User: A phenylalanine on a beta strand marks this site on the CS domain of human cytochrome b5 reductase 4.

Target: PSYPSYDWFQTDSLVTIAIYTKQKDINLDSIIVDHQNDSFRAETIIKDCLYLIHIGLSHEVQEDFSVRVVESVGKIEIVLQKKENTSWDFLG

Starting nanobody: QLQLVESGGGLVQAGGSLRLSCTASGSTALMGWFRQGPGKEREFVAVIFIQTGNTYYVDSVKGRFTISRDNAKNTLYLQMNSLKSEDTAVYYCAAEDPDDPGEEYWGKGTRVTVSS

Co-folded model of the target and the binder:
Amino acid sequence: PSYPSYDWFQTDSLVTIAIYTKQKDINLDSIIVDHQNDSFRAETIIKDCLYLIHIGLSHEVQEDFSVRVVESVGKIEIVLQKKENTSWDFLG
Amino acid sequence: QLQLVESGGGLVQAGGSLRLSCTASGSTALMGWFRQGPGKEREFVAVIFIQTGNTYYVDSVKGRFTISRDNAKNTLYLQMNSLKSEDTAVYYCAAEDPDDPGEEYWGKGTRVTVSS
């Protein structure tokens, strides 16, 4: 599997994880996000290659999330909702 | 409504340098530069994440361009060195508002022409 670069930003209530795949033909429907309170896993297949991110989050998140693709960059953004509205020093 | 205002574009000889600026009217989670050359699609150039300070570049500008930010002035910079004719483009500043994820804001662009 491939392990792409990622970075993140936050608000009081949200965490956004940005994943840089360097691939422009990202199929939104192929993106699988699996998370629990403090665990985050995202995977997708592009050109028969598995891209994988697995992070132990520093704080808990709620069940709801959203995903979007920024095709011009080859970026996937995943927005998670914080369980507690506190500032995170680290993603995980 | 987040507003982005670019400046610093102009005509420069190949091998020369130019510094672009972009001032944001409000909070940003990330800021970056895109460019569109004649007859080409708009392409990513560079981005900086405000909280982490991490930067990412398209391969064709690595080692020549440097993205940076002055937090006190809410201003993004792109230092462009060793300019080539293929760097000729309209350069656009872009940003994401942390409170509006998924929404990208764009400046009107600043023209850079690299002549031989």

How are its variants compared?

Reply: Each is set against the template, the best design so far. All structures and outcomes are computed predictions, not assay results. Edits are always to the binder, and numbering runs sequentially along each chain, without an antibody scheme.

User: Binder Pro98 grazes target Phe9, Gln10 and Thr11. Does P98H undermine what the template does well?

Reply: Yes, predicted binding falls sharply. No reliable pose emerges, so contacts cannot explain the loss.

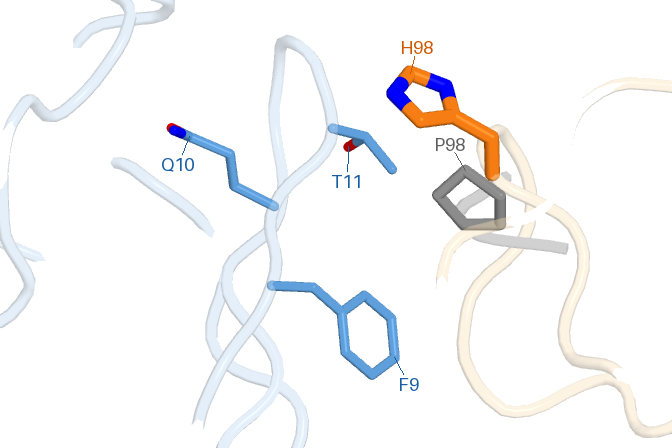
P98H beside target Phe9, Gln10 and Thr11, with the old side chain gray, the new one orange and target residues blue. Each close-up shows one of several predicted models, with close polar atoms joined by dashes; the discussion ignores those that don't recur across predictions.

User: Binder Gly102 brushes target Arg68 and Glu77. With G102E, does the binder hold on differently?

Reply: Yes, its modelled hold weakens. The glutamate hydrogen-bonds to target Ser66 and lies against Arg68, but nearby Glu77 may repel it.

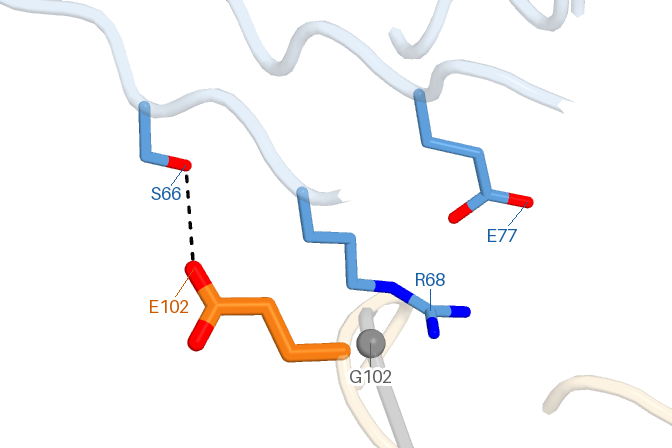
G102E with target Ser66, Arg68 and Glu77.

User: Binder Ala29 rests on target Phe9. Should I expect A29Y to boost binding?

Reply: No, expect a steep decline. The binder's placement becomes uncertain, perhaps because tyrosine is too bulky here.

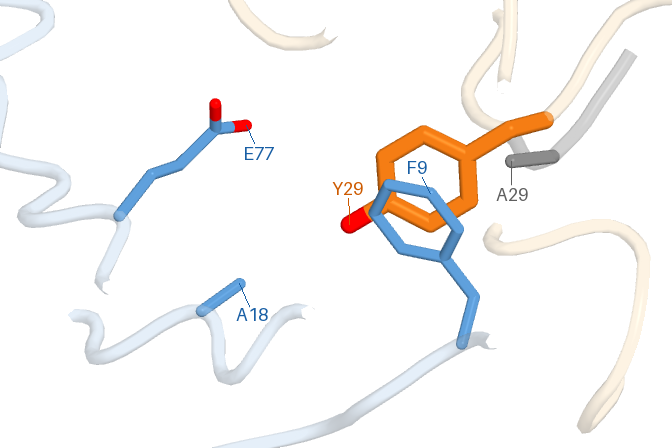
A29Y with target Phe9, Ala18 and Glu77.

User: Binder Leu30 touches target Phe9, while binder Phe49 covers target Asp7, Phe9, Ala18 and Tyr20. Does L30S+F49N undermine the template?

Reply: Yes, severely, in the prediction. There is no dependable pose, and this pair alone cannot show which edit is responsible.

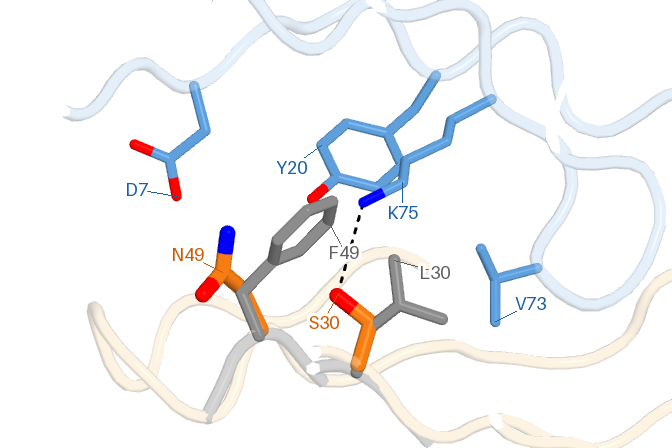
L30S+F49N with target Asp7, Tyr20, Val73 and Lys75, the old binder overlaid on the new pose.

User: If P98Y replaces the proline skimming target Phe9, Gln10 and Thr11, does the hold change?

Reply: Yes, the predicted hold is far weaker, with no settled pose. Both aromatic replacements fare badly, suggesting that the loop needs proline's rigidity or compactness.

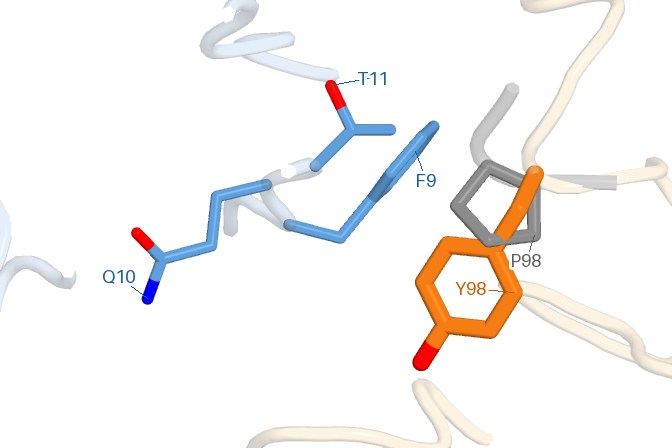
P98Y with target Phe9, Gln10 and Thr11.

User: Binder Glu96 forms salt bridges with target Arg68 and Lys75, near Glu77; binder Gly102 brushes that patch. Should E96R+G102D boost binding?

Reply: No, expect a large decline and no trustworthy pose. Arginine facing two positive residues is a plausible cause, though the aspartate could also contribute.

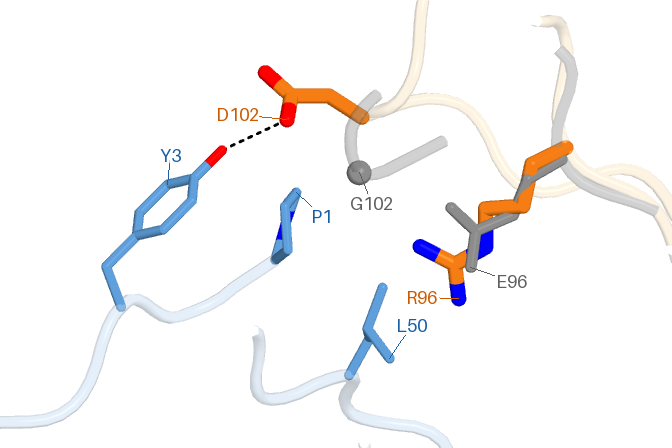
E96R+G102D with target Pro1, Tyr3 and Leu50, the old binder overlaid on the new pose.

User: Binder Gln51 lies against target Trp8 and hydrogen-bonds to Gln10. Does Q51L undermine binding?

Reply: No, it is predicted to keep pace, and the template stays. Leucine retains the contact with target Trp8, while new contacts elsewhere may offset the lost hydrogen bond.

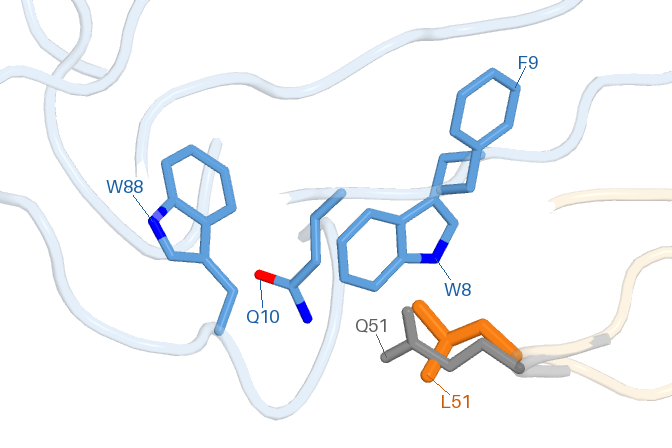
Q51L with target Trp8, Phe9, Gln10 and Trp88.

User: Binder Asn54 hydrogen-bonds to target Asp7, and binder Glu96 pairs with target Arg68 and Lys75. Does N54S+E96K hold on differently?

Reply: Yes, it loses much of its computed hold and cannot be placed reliably. Charge reversal at 96 is again a suspect, but is not isolated.

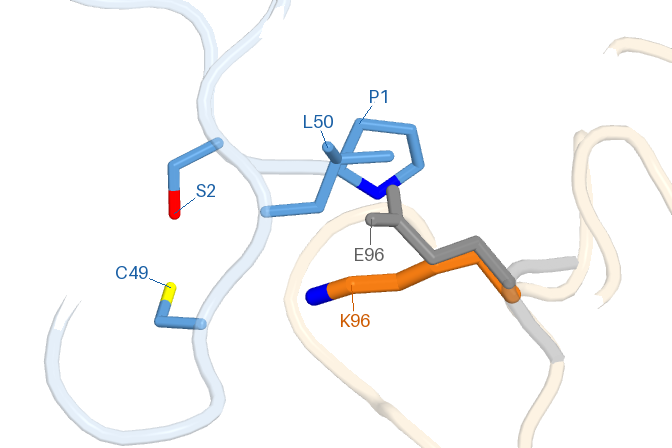
E96K with target Pro1, Ser2, Cys49 and Leu50, the old binder overlaid on the new pose.

User: Should I expect a boost from F49N alone, replacing the ring against target Asp7, Phe9, Ala18 and Tyr20?

Reply: Yes, a large boost is predicted, and this becomes the template. Asparagine hydrogen-bonds to target Asp7 and the Trp8 backbone, so a small amide seems to suit this polar spot. The result also implicates L30S in the earlier pair's decline.

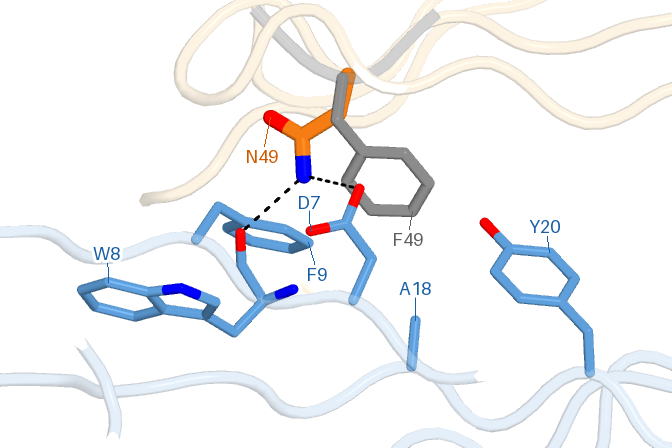
F49N with target Asp7, Trp8, Phe9, Ala18 and Tyr20.

User: Does N49R undermine what binder Asn49 does at target Asp7 and Trp8?

Reply: Yes, predicted binding drops steeply, leaving no credible pose. Although its charge complements target Asp7, arginine is probably too long to reproduce those bonds.

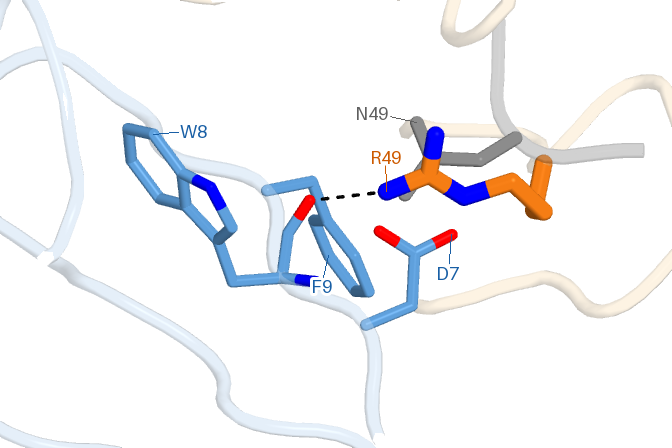
N49R with target Asp7, Trp8 and Phe9.

User: If A29L replaces the alanine on target Phe9, does the hold change?

Reply: Yes, the modelled hold loosens. Leucine still meets target Phe9, but binder Glu104 loses a salt bridge to target Arg68. Together with A29Y, this suggests limited room.

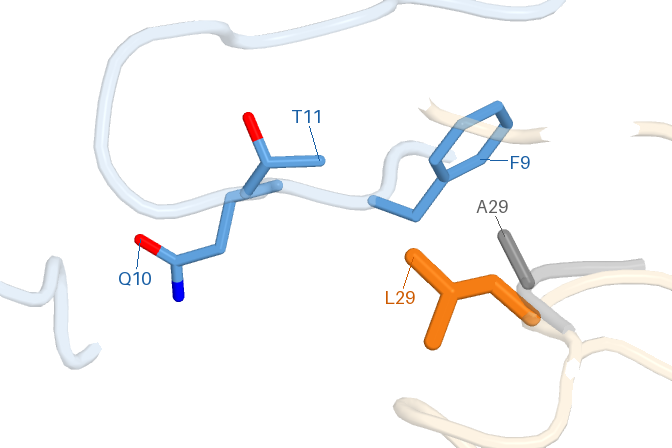
A29L with target Phe9, Gln10 and Thr11.

User: Binder Thr52 touches and hydrogen-bonds to target Asp7; binder Asp99 scarcely reaches target Thr11. Should T52N+D99H boost binding?

Reply: No, expect no change, so the template stands. Asparagine keeps the hydrogen bond and histidine settles against target Thr11, while gains and losses elsewhere may cancel.

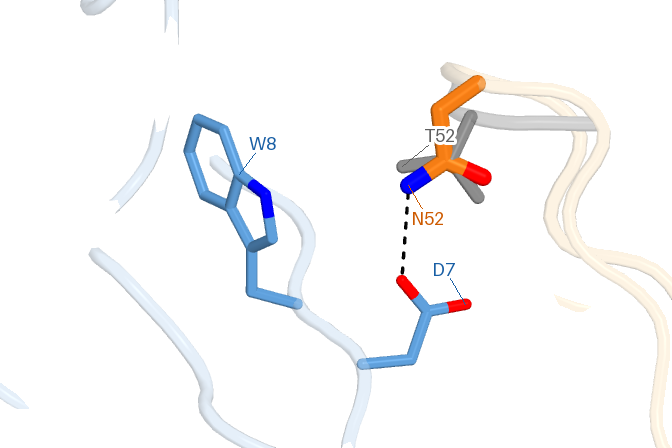
T52N with target Asp7 and Trp8.

User: Does D99G, removing the aspartate at the edge of target Thr11, undermine anything?

Reply: No, it keeps pace in the prediction and is not adopted. Glycine also just grazes target Thr11, suggesting that this side chain matters little.

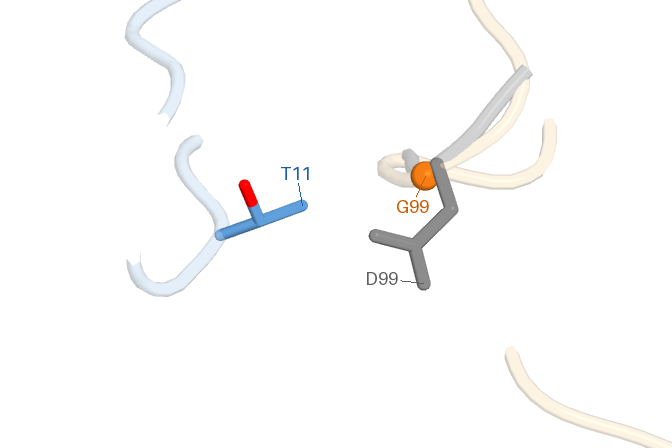
D99G with target Thr11.

User: Binder Val47 now leans on target Tyr20. With V47E, does the binder hold on differently?

Reply: Yes, it is predicted to hold slightly better, and becomes the template. Glutamate keeps that contact, hydrogen-bonds to target Tyr20 and forms a salt bridge with Lys75. The cost of shedding water around a charge may limit the gain.

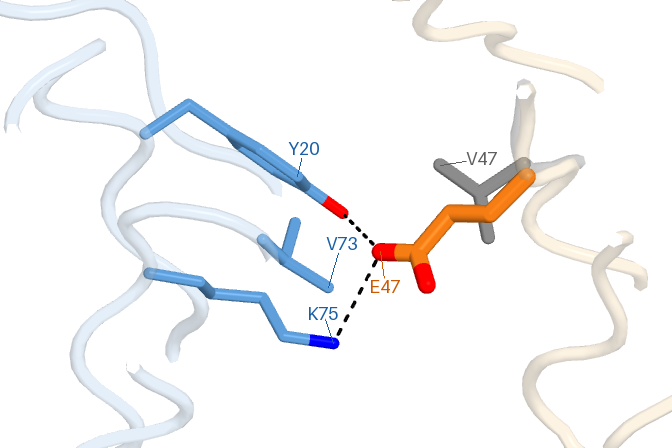
V47E with target Tyr20, Val73 and Lys75.

User: Binder Leu30 and Gln51 both touch target Phe9, and the glutamine bonds to the backbone of target Gln10. Should L30T+Q51L boost binding?

Reply: Yes, a boost is predicted, and both edits join the template. Threonine stays on target Phe9, leucine spans target Trp8 and Phe9, and the backbone of binder Gly102 bonds to target Glu77. A better fit around the aromatic rings may outweigh binder Glu96 losing its bridge to target Arg68. Q51L was neutral on an earlier template, but neither edit is isolated here.

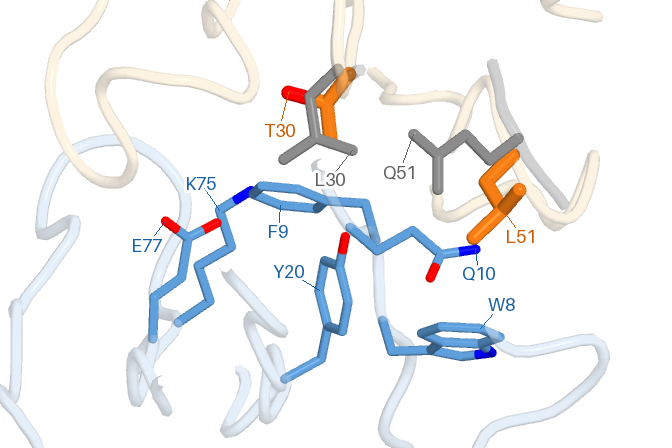
L30T+Q51L with target Trp8, Phe9, Gln10, Tyr20, Lys75 and Glu77.

User: Binder Thr30 sits against target Phe9. Does T30S undermine the template?

Reply: No, computed binding keeps pace, and threonine stays. Serine leaves target Phe9 and only skims Lys75, but binder Pro98 meets the ring, perhaps compensating. Given the earlier L30S result, tolerance for serine seems to depend on the surrounding sequence.

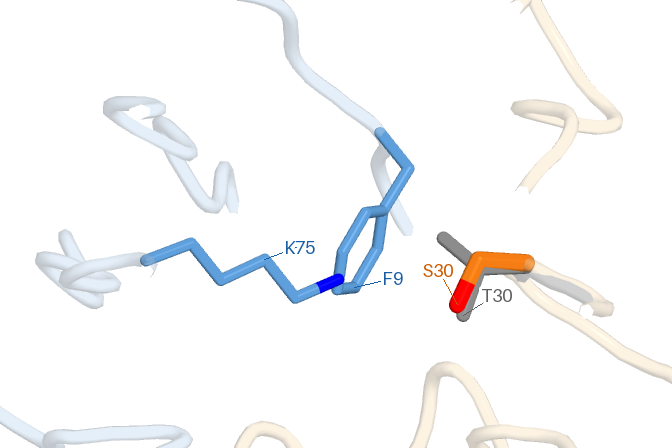
T30S with target Phe9 and Lys75.

User: Binder Glu47 and Glu96 both pair with target Lys75, and the former also contacts target Tyr20 and Val73. Does E47Q+E96F change the hold?

Reply: Yes, the predicted hold is far poorer, with no convincing pose. Removing both of the lysine's acidic partners is a likely reason, although their shares cannot be separated.

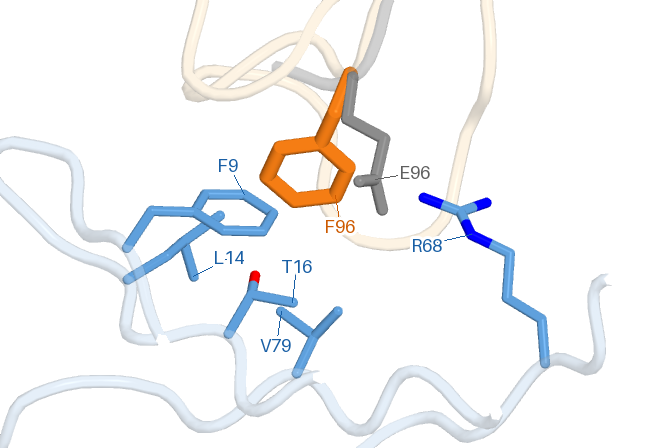
E96F with target Phe9, Leu14, Thr16, Arg68 and Val79, the old binder overlaid on the new pose.

User: Binder Glu104 touches target Val70 and hydrogen-bonds to Ser72. Should I expect E104D to boost binding?

Reply: No, the prediction is a probable decline, so glutamate stays. Aspartate pairs with target Arg68 instead, and binder Thr30 and Pro101 lose contact with target Phe9. The shorter side chain may fall short of its former partners.

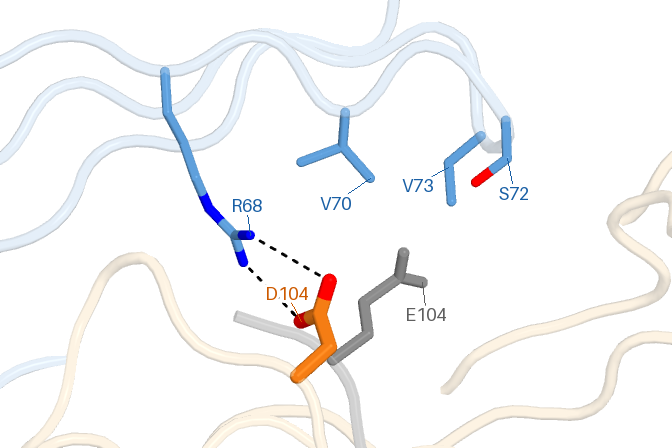
E104D with target Arg68, Val70, Ser72 and Val73.

User: Binder Tyr56 hydrogen-bonds to target Asp7 and lies against it and Tyr20. Does Y56V undermine that?

Reply: No, predicted binding stays level, and the template is unchanged. Valine keeps only the contact with target Tyr20, perhaps enough because Asp7 has other partners.

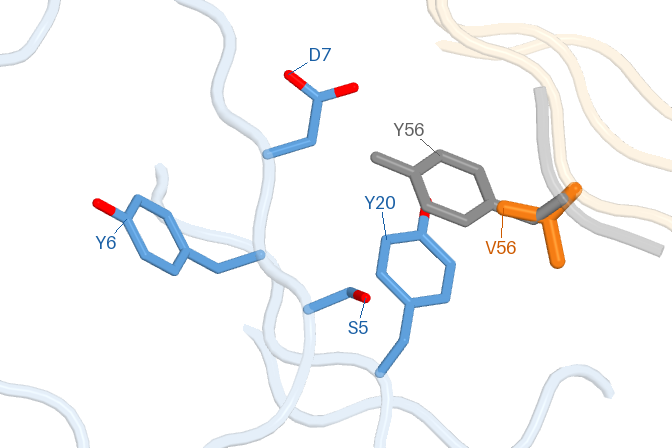
Y56V with target Ser5, Tyr6, Asp7 and Tyr20.

User: Which design is best overall?

Reply: The one carrying L30T+V47E+F49N+Q51L, which is predicted to bind far better than the start and has a confidently modelled interface.

Final sequence: QLQLVESGGGLVQAGGSLRLSCTASGSTATMGWFRQGPGKEREFVAEINILTGNTYYVDSVKGRFTISRDNAKNTLYLQMNSLKSEDTAVYYCAAEDPDDPGEEYWGKGTRVTVSS

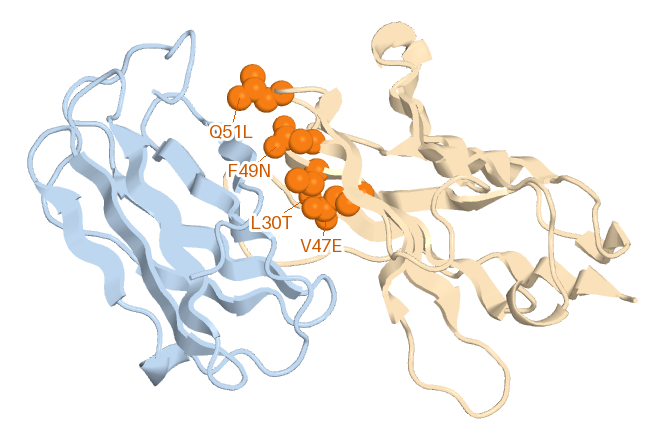
The final complex, with the target pale blue, the binder pale orange and side chains that differ from the start as orange spheres.

User: What does this target want from a binder?

Reply: The predictions favor compact polar side chains around target Asp7 and the Trp8 backbone. Binder Asn49 gives the clearest gain, alongside the hydrogen bonds of Thr52 and Asn54. Around the rings of target Trp8 and Phe9, they favor binder Ala29, Thr30 and Leu51, a combination of small residues and one nonpolar branch.

They also favor glutamates at binder positions 47 and 96 facing target Lys75, and probably at 104 reaching target Ser72. Binder Phe34 and Phe44 cover target Val73, though no variant tests them. Binder positions 56 and 99 appear more forgiving.

On the binder, the predictions argue against bulk at 29 or 49, aromatic replacements for Pro98, glutamate in place of Gly102, and combinations that remove the negative charge at 96.